The target is an acyl carrier protein from Actinomycetes, or possibly one domain of it.

Target sequence: MLAQLTGFLKTMLKPDQFSRLGPETPLREFGVLDSLGMARLVTFIRDDMGVAVPMRHLTGARFRSLDDITDLVLTLRA

Starting antibody Fv, numbered sequentially along each chain: VH: EVQLVESGAEVKKPGSSVKVSCKASGGSLNDYADTWVRQAPGQGLEWVGGFIAIIGAANYAQKFQGRVTITADESTSTAYMELTSLTSEDTAVYYCARGILSSLSFPFPWGQGTLVTVSS VL: DIQLTQSPSSLSASVGDRVTITCQASQDIFLLVNWYQQKPGKAPNLLIYDDTLLQTGVPSRFRGSGSGTDFTFTISSLQPEDIATYYCQQSQSMQLTFGQGTRLEIK

A model of the two together, with the target as the first chain:
Amino acid sequence: MLAQLTGFLKTMLKPDQFSRLGPETPLREFGVLDSLGMARLVTFIRDDMGVAVPMRHLTGARFRSLDDITDLVLTLRA
Amino acid sequence: EVQLVESGAEVKKPGSSVKVSCKASGGSLNDYADTWVRQAPGQGLEWVGGFIAIIGAANYAQKFQGRVTITADESTSTAYMELTSLTSEDTAVYYCARGILSSLSFPFPWGQGTLVTVSS
Amino acid sequence: DIQLTQSPSSLSASVGDRVTITCQASQDIFLLVNWYQQKPGKAPNLLIYDDTLLQTGVPSRFRGSGSGTDFTFTISSLQPEDIATYYCQQSQSMQLTFGQGTRLEIK
């Protein structure tokens, strides 16, 4: 899961930004999660990972980092 | 293939409001960004705003902030754009369009356009 | 906001000519640009998406290229039916933007 999410974010980042991306990197401060970025990520999670993310979970805490998003997706799959 | 059909032309007085509808023939609203673009006579294309159903977010051009509301009704596959406090400068054709979220979100297809004329 | 500036704003050319339109972004675009054709009285029609890819049914005389801030749209041999206004468009930022348009006429 973490590898899939990381690979997808790579498509939305410049090379110098991607090299600085880690599992705990705060994505909002990193500048990748505006409305369009969030919509593309949620669409990827739905279409490629098979998990629908309810709107109530689209929060700063849940989407802070790749680790947090991975934990959310695992919880929703259960 | 998705087809977009907009509501009919409207003639409005200054200070009033208009609400244009855009009905889609297929597809889930959660697959698209609903996009509204207007074109004044003889002018270029101007983005008004959009609505992204999968995250429930509306985004508006700063020029229209406070005067425009874009919504969608999933049950009827219909999007709406309401523009308030109309002036003659709002006379334009208003297009709805869709951007595909899974592939770089470019607005296609486009509705046929709704002419809104604001005159005293 | 990412501003797109097209050049030229208008042009006249003869049937068979090679036509080139440029689109310059106010900052680097790592996502690609799209190109639209609009004929009088009609909705815009997508010609080229993701910089170089032709939409279904678009003639091969239409081409796009570019990267970074500089993007180019070319018609290899102008036809009478190509009279239109052409727009570049980007969706990298939350606010979508269009170039101001290039009006193409036949001499």
């Amino acid at each position: 899961m973490l590898a899939q999410l990381t690979g997808f974010l790579k498509t939305m980042l410049k090379p110098d930004q991607f090299s600085r991306l880690g599992p705990e990197t705060p994505l909002r401060e990193f500048g990748v999660l505006d409305s369009l970025g969030m919509a593309r990520l949620v669409t990827f999670i739905r279409d490629d990972m098979g998990v629908a993310v309810p709107m109530r979970h689209l929060t700063g805490a849940r989407f802070r980092s790749l680790d947090d998003i991975t934990d959310l997706v695992l919880t929703l799959r259960a | 293939e998705v087809q977009l059909v907009e509501s009919g032309a409207e003639v409005k007085k200054p200070g009033s409001s208009v609400k244009v509808s855009c009905k889609a023939s297929g597809g889930s609203l959660n697959d698209y960004a609903d996009t509204w673009v207007r074109q004044a006579p003889g002018q270029g294309l101007e983005w008004v705003g959009g609505f992204i159903a999968i995250i429930g977010a509306a985004n508006y051009a700063q020029k229209f902030q406070g005067r425009v509301t874009i919504t969608a009704d999933e049950s009827t596959s219909t999007a709406y754009m309401e523009l308030t406090s109309l002036t003659s400068e709002d006379t334009a054709v208003y297009y709805c369009a869709r951007g595909i979220l899974s592939s770089l979100s470019f607005p296609f297809p486009w509705g046929q356009g709704t002419l809104v004329t604001v005159s005293s | 906001d990412i501003q797109l500036t097209q050049s030229p704003s208008s042009l006249s050319a003869s049937v068979g000519d090679r036509v080139t339109i440029t689109c310059q972004a106010s900052q680097d675009i790592f996502l690609l640009v799209n190109w639209y054709q609009q004929k009088p009285g009609k909705a815009p029609n997508l010609l080229i998406y993701d910089d170089t890819l032709l939409q279904t049914g678009v003639p091969s005389r239409f081409r796009g290229s570019g990267s970074g801030t500089d993007f180019t749209f070319t018609i290899s041999s102008l036809q009478p039916e190509d009279i239109a206004t052409y727009y570049c468009q980007q969706s990298q930022s939350m606010q979508l933007t269009f170039g101001q348009g290039t009006r193409l006429e036949i001499k």

All structures here are computed, and every gain, loss or tie in binding is a prediction rather than a measurement.

## Round 1: VH 99 and 102, VL 30

VH G99L + VH S102K + VL F30Y is predicted to stabilize the complex and becomes the best design so far. In CDR-H3, VH S102 only grazes target T43 and D47, whereas the longer, positive lysine forms salt bridges with target D47 and D48. VH L99 makes no steady contact, and VL Y30 keeps only target K14 of the M12–K14 stretch that phenylalanine covered. Charge pairing is a plausible source of the gain, though no mutation is tested alone.

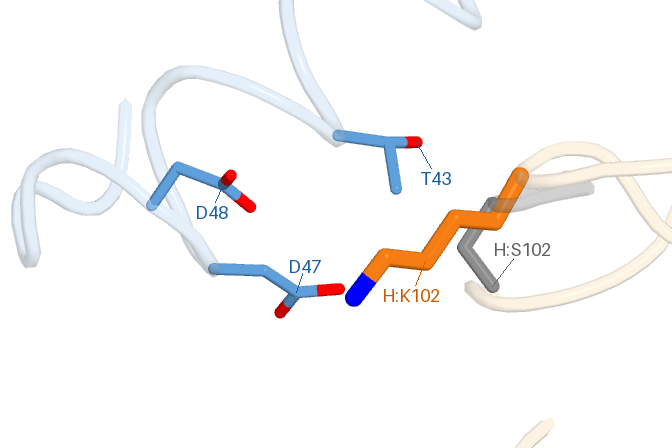
VH S102K beside target T43, D47 and D48, with the old side chain gray, the new one orange and target residues blue. Only one of the repeated predictions is pictured each time, with dashes for its possible hydrogen bonds; some don't hold up in repeat predictions, and the text doesn't count them.

## Round 2: VH 103, VL 92

VH S103R + VL Q92R brings further predicted stabilization, and both are carried forward. Neither original residue holds a steady contact. VH R103 now brushes target R40, while VL R92 in CDR-L3 reaches the target loop at F30, G31, V32 and D34. Elsewhere, VL D28 gains a salt bridge with target K14 and VL M94 settles against target L36, although two hydrogen bonds disappear. The benefit may be partly indirect.

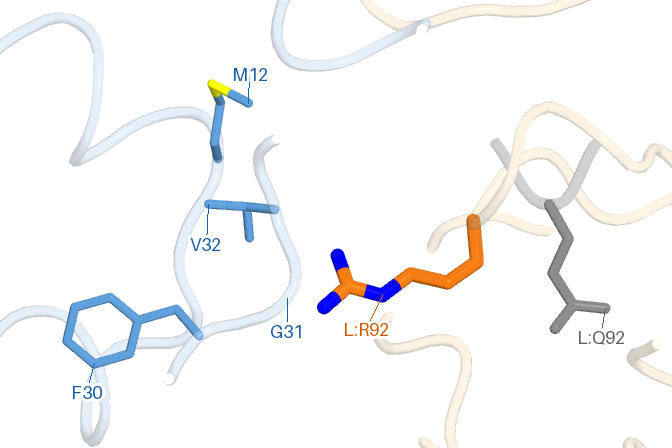
VL Q92R with target M12, F30, G31 and V32.

## Round 3: VL 92 and 94

VL R92N + VL M94H is predicted to destabilize the complex greatly and is discarded. The shorter asparagine loses touch with the target loop, and histidine only skims target L36, against which methionine packed. A rigid, polar ring probably suits that leucine less well than a flexible, nonpolar chain, but the two effects cannot be separated here.

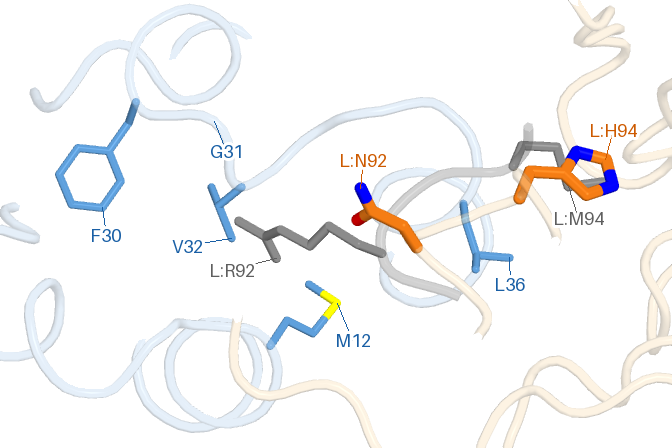
VL R92N + VL M94H with target M12, F30, G31, V32 and L36.

## Round 4: VL 92

On its own, VL R92V causes a large predicted destabilization, so arginine stays. Valine makes no steady contact with the target loop, and VL M94 loses its packing on target L36. Both short replacements fall away from the loop, suggesting that arginine's reach, and perhaps its charge near target D34, matters more than its light contacts imply.

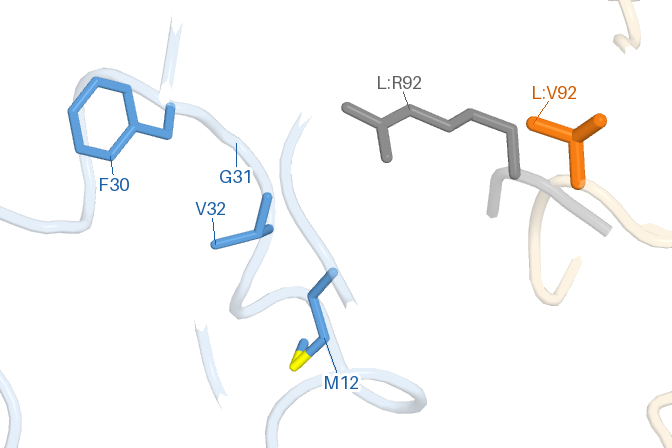
VL R92V with target M12, F30, G31 and V32.

## Round 5: VL 28

VL D28S leaves predicted stability essentially unchanged and is not adopted. The CDR-L1 aspartate forms a salt bridge with target K14, while serine has no steady partner. That bridge seems to contribute little, as often happens when water competes for the charges.

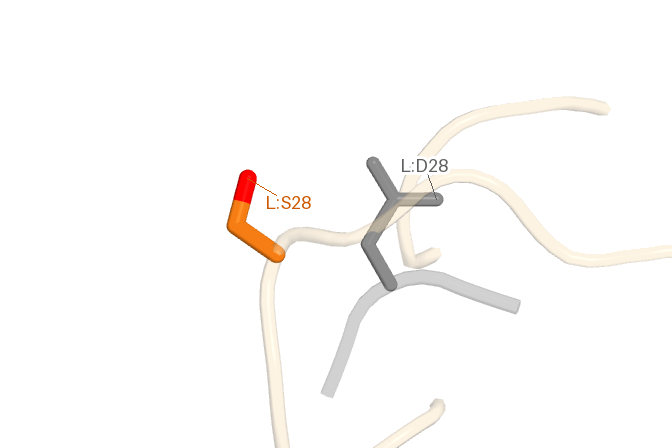
VL D28S, with the old binder laid onto the new pose and no target residue near enough to draw.

## Round 6: VH 52 and 105

VH I52L + VH S105D is set aside, as it is predicted to destabilize the complex severely. VH I52 in CDR-H2 packs against the target helix at S35, L36 and A39, and VH S105 lies lightly against target L36 and R40. The variant cannot be placed with confidence, so its contacts are unknown. Leucine's different branching may fit the helix poorly, or the added charge may interfere.

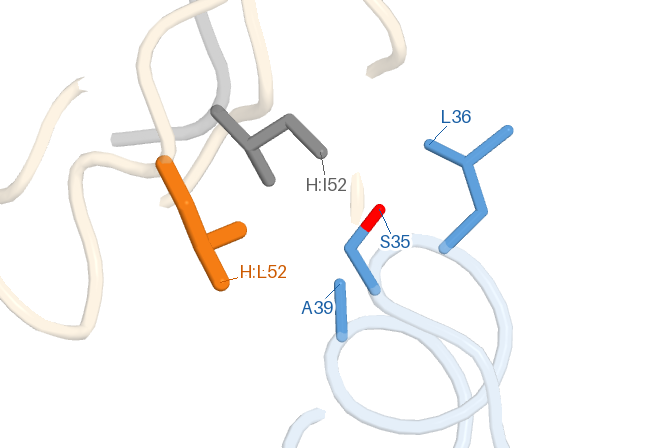
VH I52L with target S35, L36 and A39.

## Round 7: VH 54, 55 and 101

With VH I54Q + VH I55E + VH L101A, the complex is predicted to be far less stable, and none is kept. The original residues converge on target A39, with VH I54 also covering target V42 and T43, and VH I55 covering target S35, M38 and L58. No reliable pose emerges. Making two side chains polar and shortening the third probably dismantles this hydrophobic cluster.

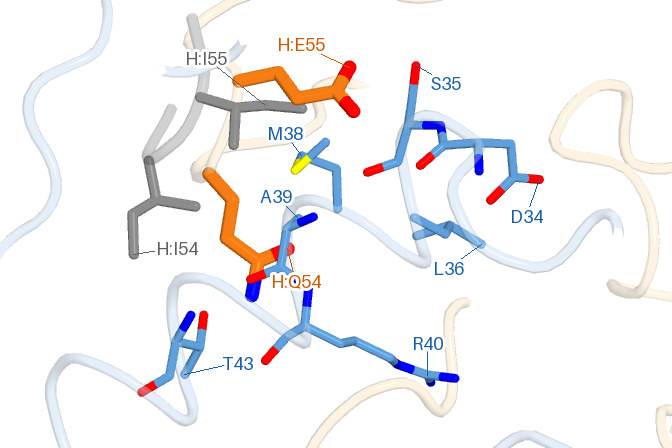
VH I54Q + VH I55E laid onto the earlier design's pose, with target residues including S35, M38, A39 and T43.

## Round 8: VH 54 and 104, VL 30

VH I54V + VH L104D + VL Y30N is predicted to destabilize the complex sharply and is dropped. Valine trims a side chain resting on target A39, V42 and T43, and asparagine removes the ring lying against target K14. VH L104 has no steady contact to lose. Reduced nonpolar surface could be responsible, but the new pose is too uncertain to show it.

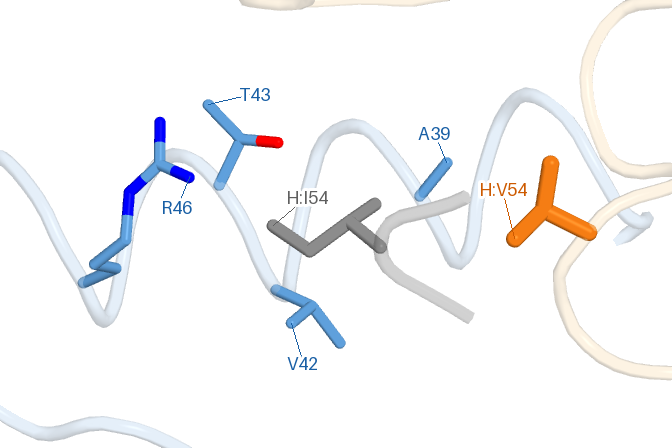
VH I54V laid onto the earlier design's pose, with target A39, V42, T43 and R46.

## Round 9: VH 31

A large predicted destabilization follows VH D31F, and the aspartate is retained. This CDR-H1 residue forms a salt bridge with target R46, despite the like charge of target D47 nearby. Phenylalanine finds no steady contact and the pose shifts. New contacts form with target R40 and D47, but VH N30 loses its backbone hydrogen bond to target R46 and CDR-H2 loses some packing. The original bridge probably helps position the antibody.

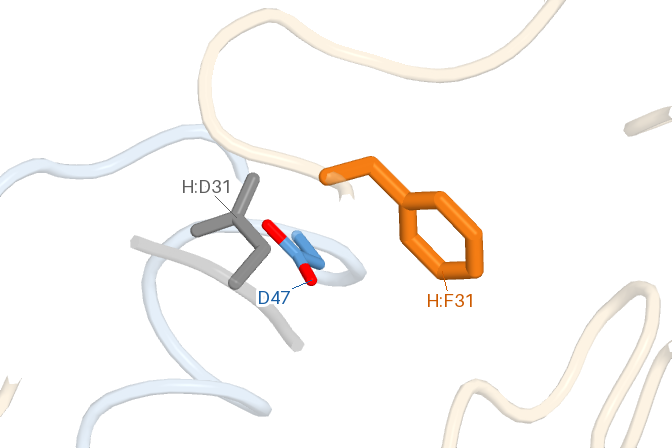
VH D31F near target D47, with the old binder laid onto the new pose.

## Round 10: VH 34

VH D34A is predicted to destabilize the complex and is not kept. Neither side chain touches the target steadily, so the contacts offer no explanation. The aspartate may support the antibody's own loop structure.

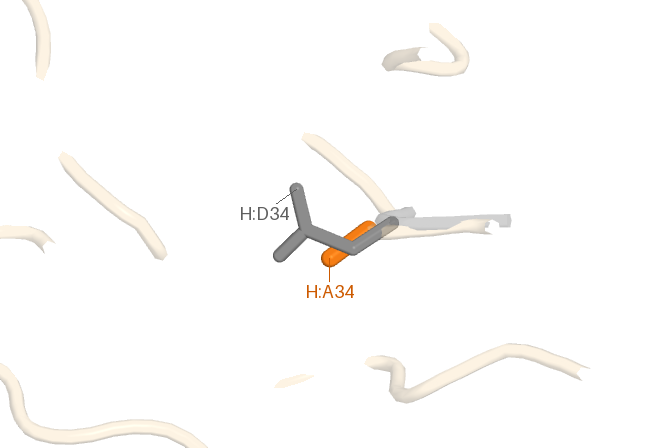
VH D34A, with no target residue near enough to draw.

## Round 11: VH 102 and 104

Under VH K102H + VH L104Y, predicted stability falls steeply, and the pair is rejected. Histidine, shorter than lysine and mostly neutral, loses the salt bridge to target D47. Tyrosine adds only a glancing contact with target D48, where leucine had none. This fits a preference for positive charge at VH 102, although the bulkier tyrosine may share responsibility.

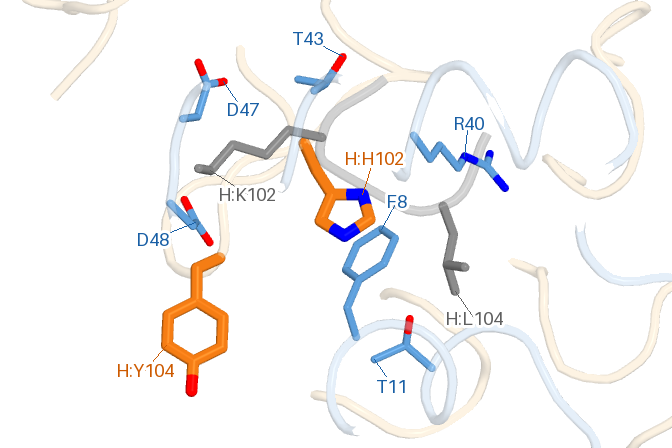
VH K102H + VH L104Y with target residues including R40, T43, D47 and D48.

## Round 12: VH 105, VL 30

VH S105D + VL Y30V is predicted to destabilize the complex, leaving the best design so far in place. Aspartate turns serine's faint contact with target R40 into a salt bridge, but valine only brushes target M12, K14 and Q17, whereas tyrosine packed on K14. Losing the ring may outweigh the bridge, or the aspartate may carry its own cost. The milder decline than in round 6, which shares VH S105D, hints that VH I52L contributed there.

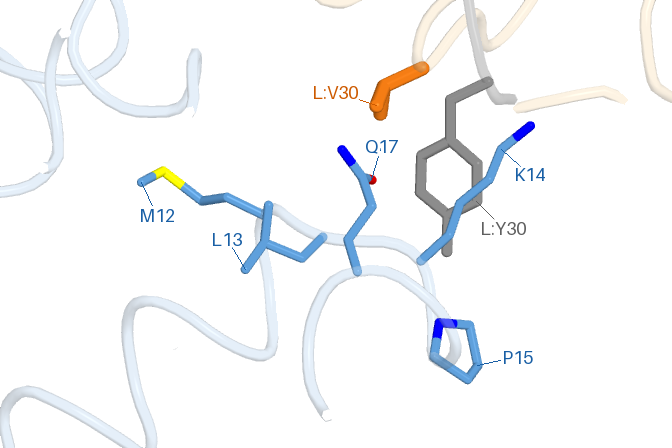
VL Y30V with target M12, L13, K14, P15 and Q17.

## Round 13: VH 104, VL 53

VH L104E + VL L53N is predicted to destabilize the complex heavily and is not carried forward. Neither leucine contacts the target steadily and the variant has no dependable pose, so contacts cannot explain the loss. All three replacements of VH L104 accompany large declines, but always alongside other mutations.

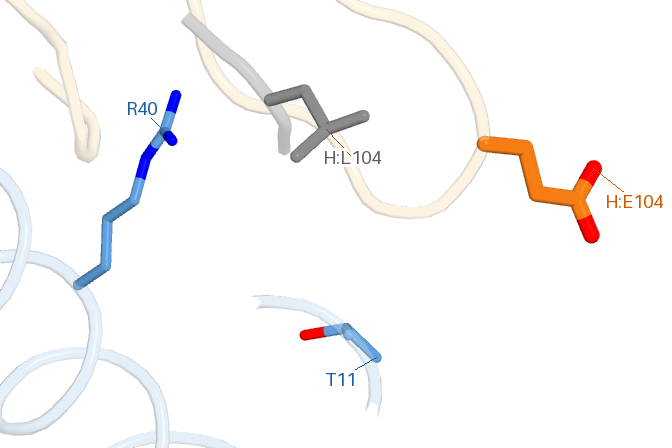
VH L104E laid onto the earlier design's pose, with target T11 and R40.

## Round 14: VL 32

VL L32F is predicted to stabilize the complex and joins the best design so far. Leucine at this CDR-L1 position has no steady contact, while phenylalanine packs against target M12 and R40. Aromatic rings pair well with both methionine and arginine, and this one probably fills a gap. VH R103 also gains packing on target M12 and VL R92 on target V32, although VH I55 loses target M38.

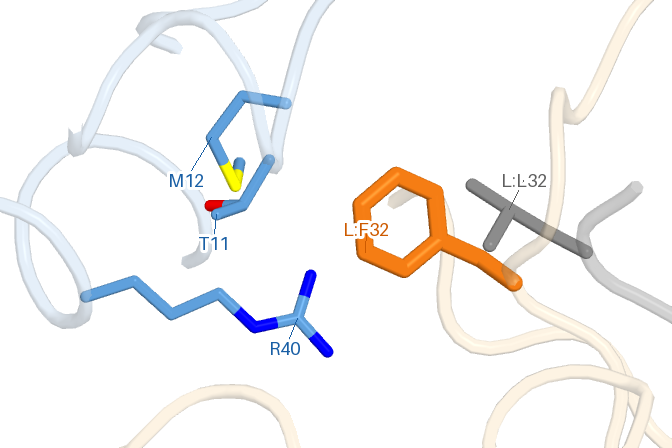
VL L32F with target T11, M12 and R40.

## Round 15: VH 58

Predicted stability holds about level with VH A58T, so alanine stays. Neither side chain at this CDR-H2 position has a steady target contact. VH I55 regains its packing on target M38, without evident benefit.

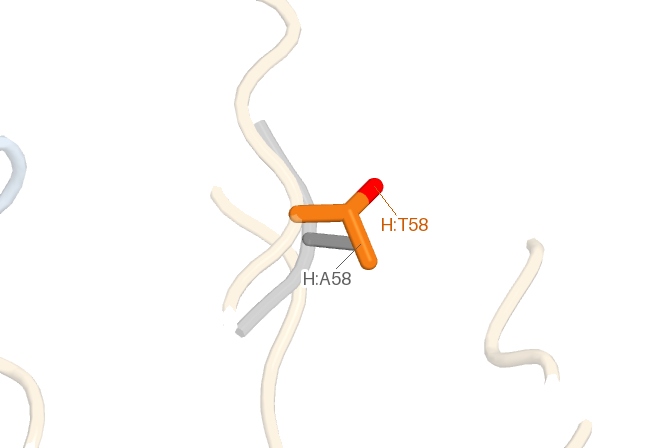
VH A58T, with no target residue near enough to draw.

## What the predictions favor

The best design overall comes from round 14 and carries VH G99L + VH S102K + VH S103R + VL F30Y + VL L32F + VL Q92R. It is predicted to form a far more stable complex than the starting antibody, with moderate confidence in the modelled interface.

Final sequence: VH: EVQLVESGAEVKKPGSSVKVSCKASGGSLNDYADTWVRQAPGQGLEWVGGFIAIIGAANYAQKFQGRVTITADESTSTAYMELTSLTSEDTAVYYCARLILKRLSFPFPWGQGTLVTVSS VL: DIQLTQSPSSLSASVGDRVTITCQASQDIYLFVNWYQQKPGKAPNLLIYDDTLLQTGVPSRFRGSGSGTDFTFTISSLQPEDIATYYCQQSRSMQLTFGQGTRLEIK

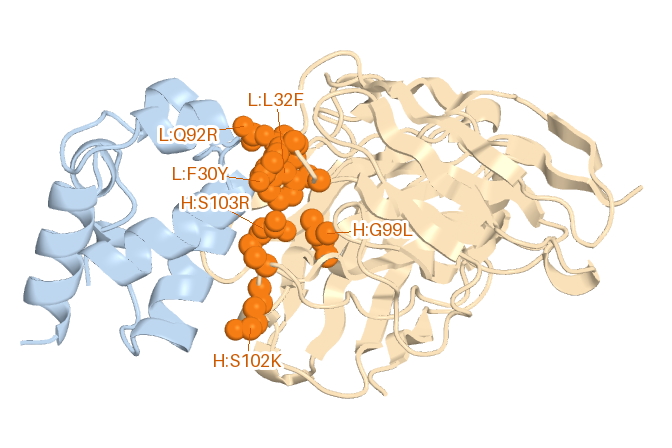
The whole final complex, with the target pale blue, the binder pale orange and side chains that differ from the start as orange spheres.

The predictions favor a nonpolar core over the target helix around A39, supplied by VH I52, I54, I55 and L101, with VH L99 and VL M94 against target L36. Beside it, they favor complementary charges: an aspartate at VH 31 for target R46, and a lysine at VH 102 for target D47 and D48.

Aromatic rings suit VL 30, along target M12–K14, and VL 32, against target M12 and R40. Long arginines at VL 92 and VH 103 combine packing with hydrogen bonds to the target backbone, at G31 and T11 respectively. Of these, VL F32, VL R92 and VH D31 have the support of single mutations.

Changes to avoid include shortening VL 92, replacing VH D31 with a hydrophobic ring and, less certainly, shrinking or adding polarity to the core. VH D34 and possibly VH L104 are worth preserving despite lacking steady contacts, while VL 28 and VH 58 tolerate the small polar replacements tried.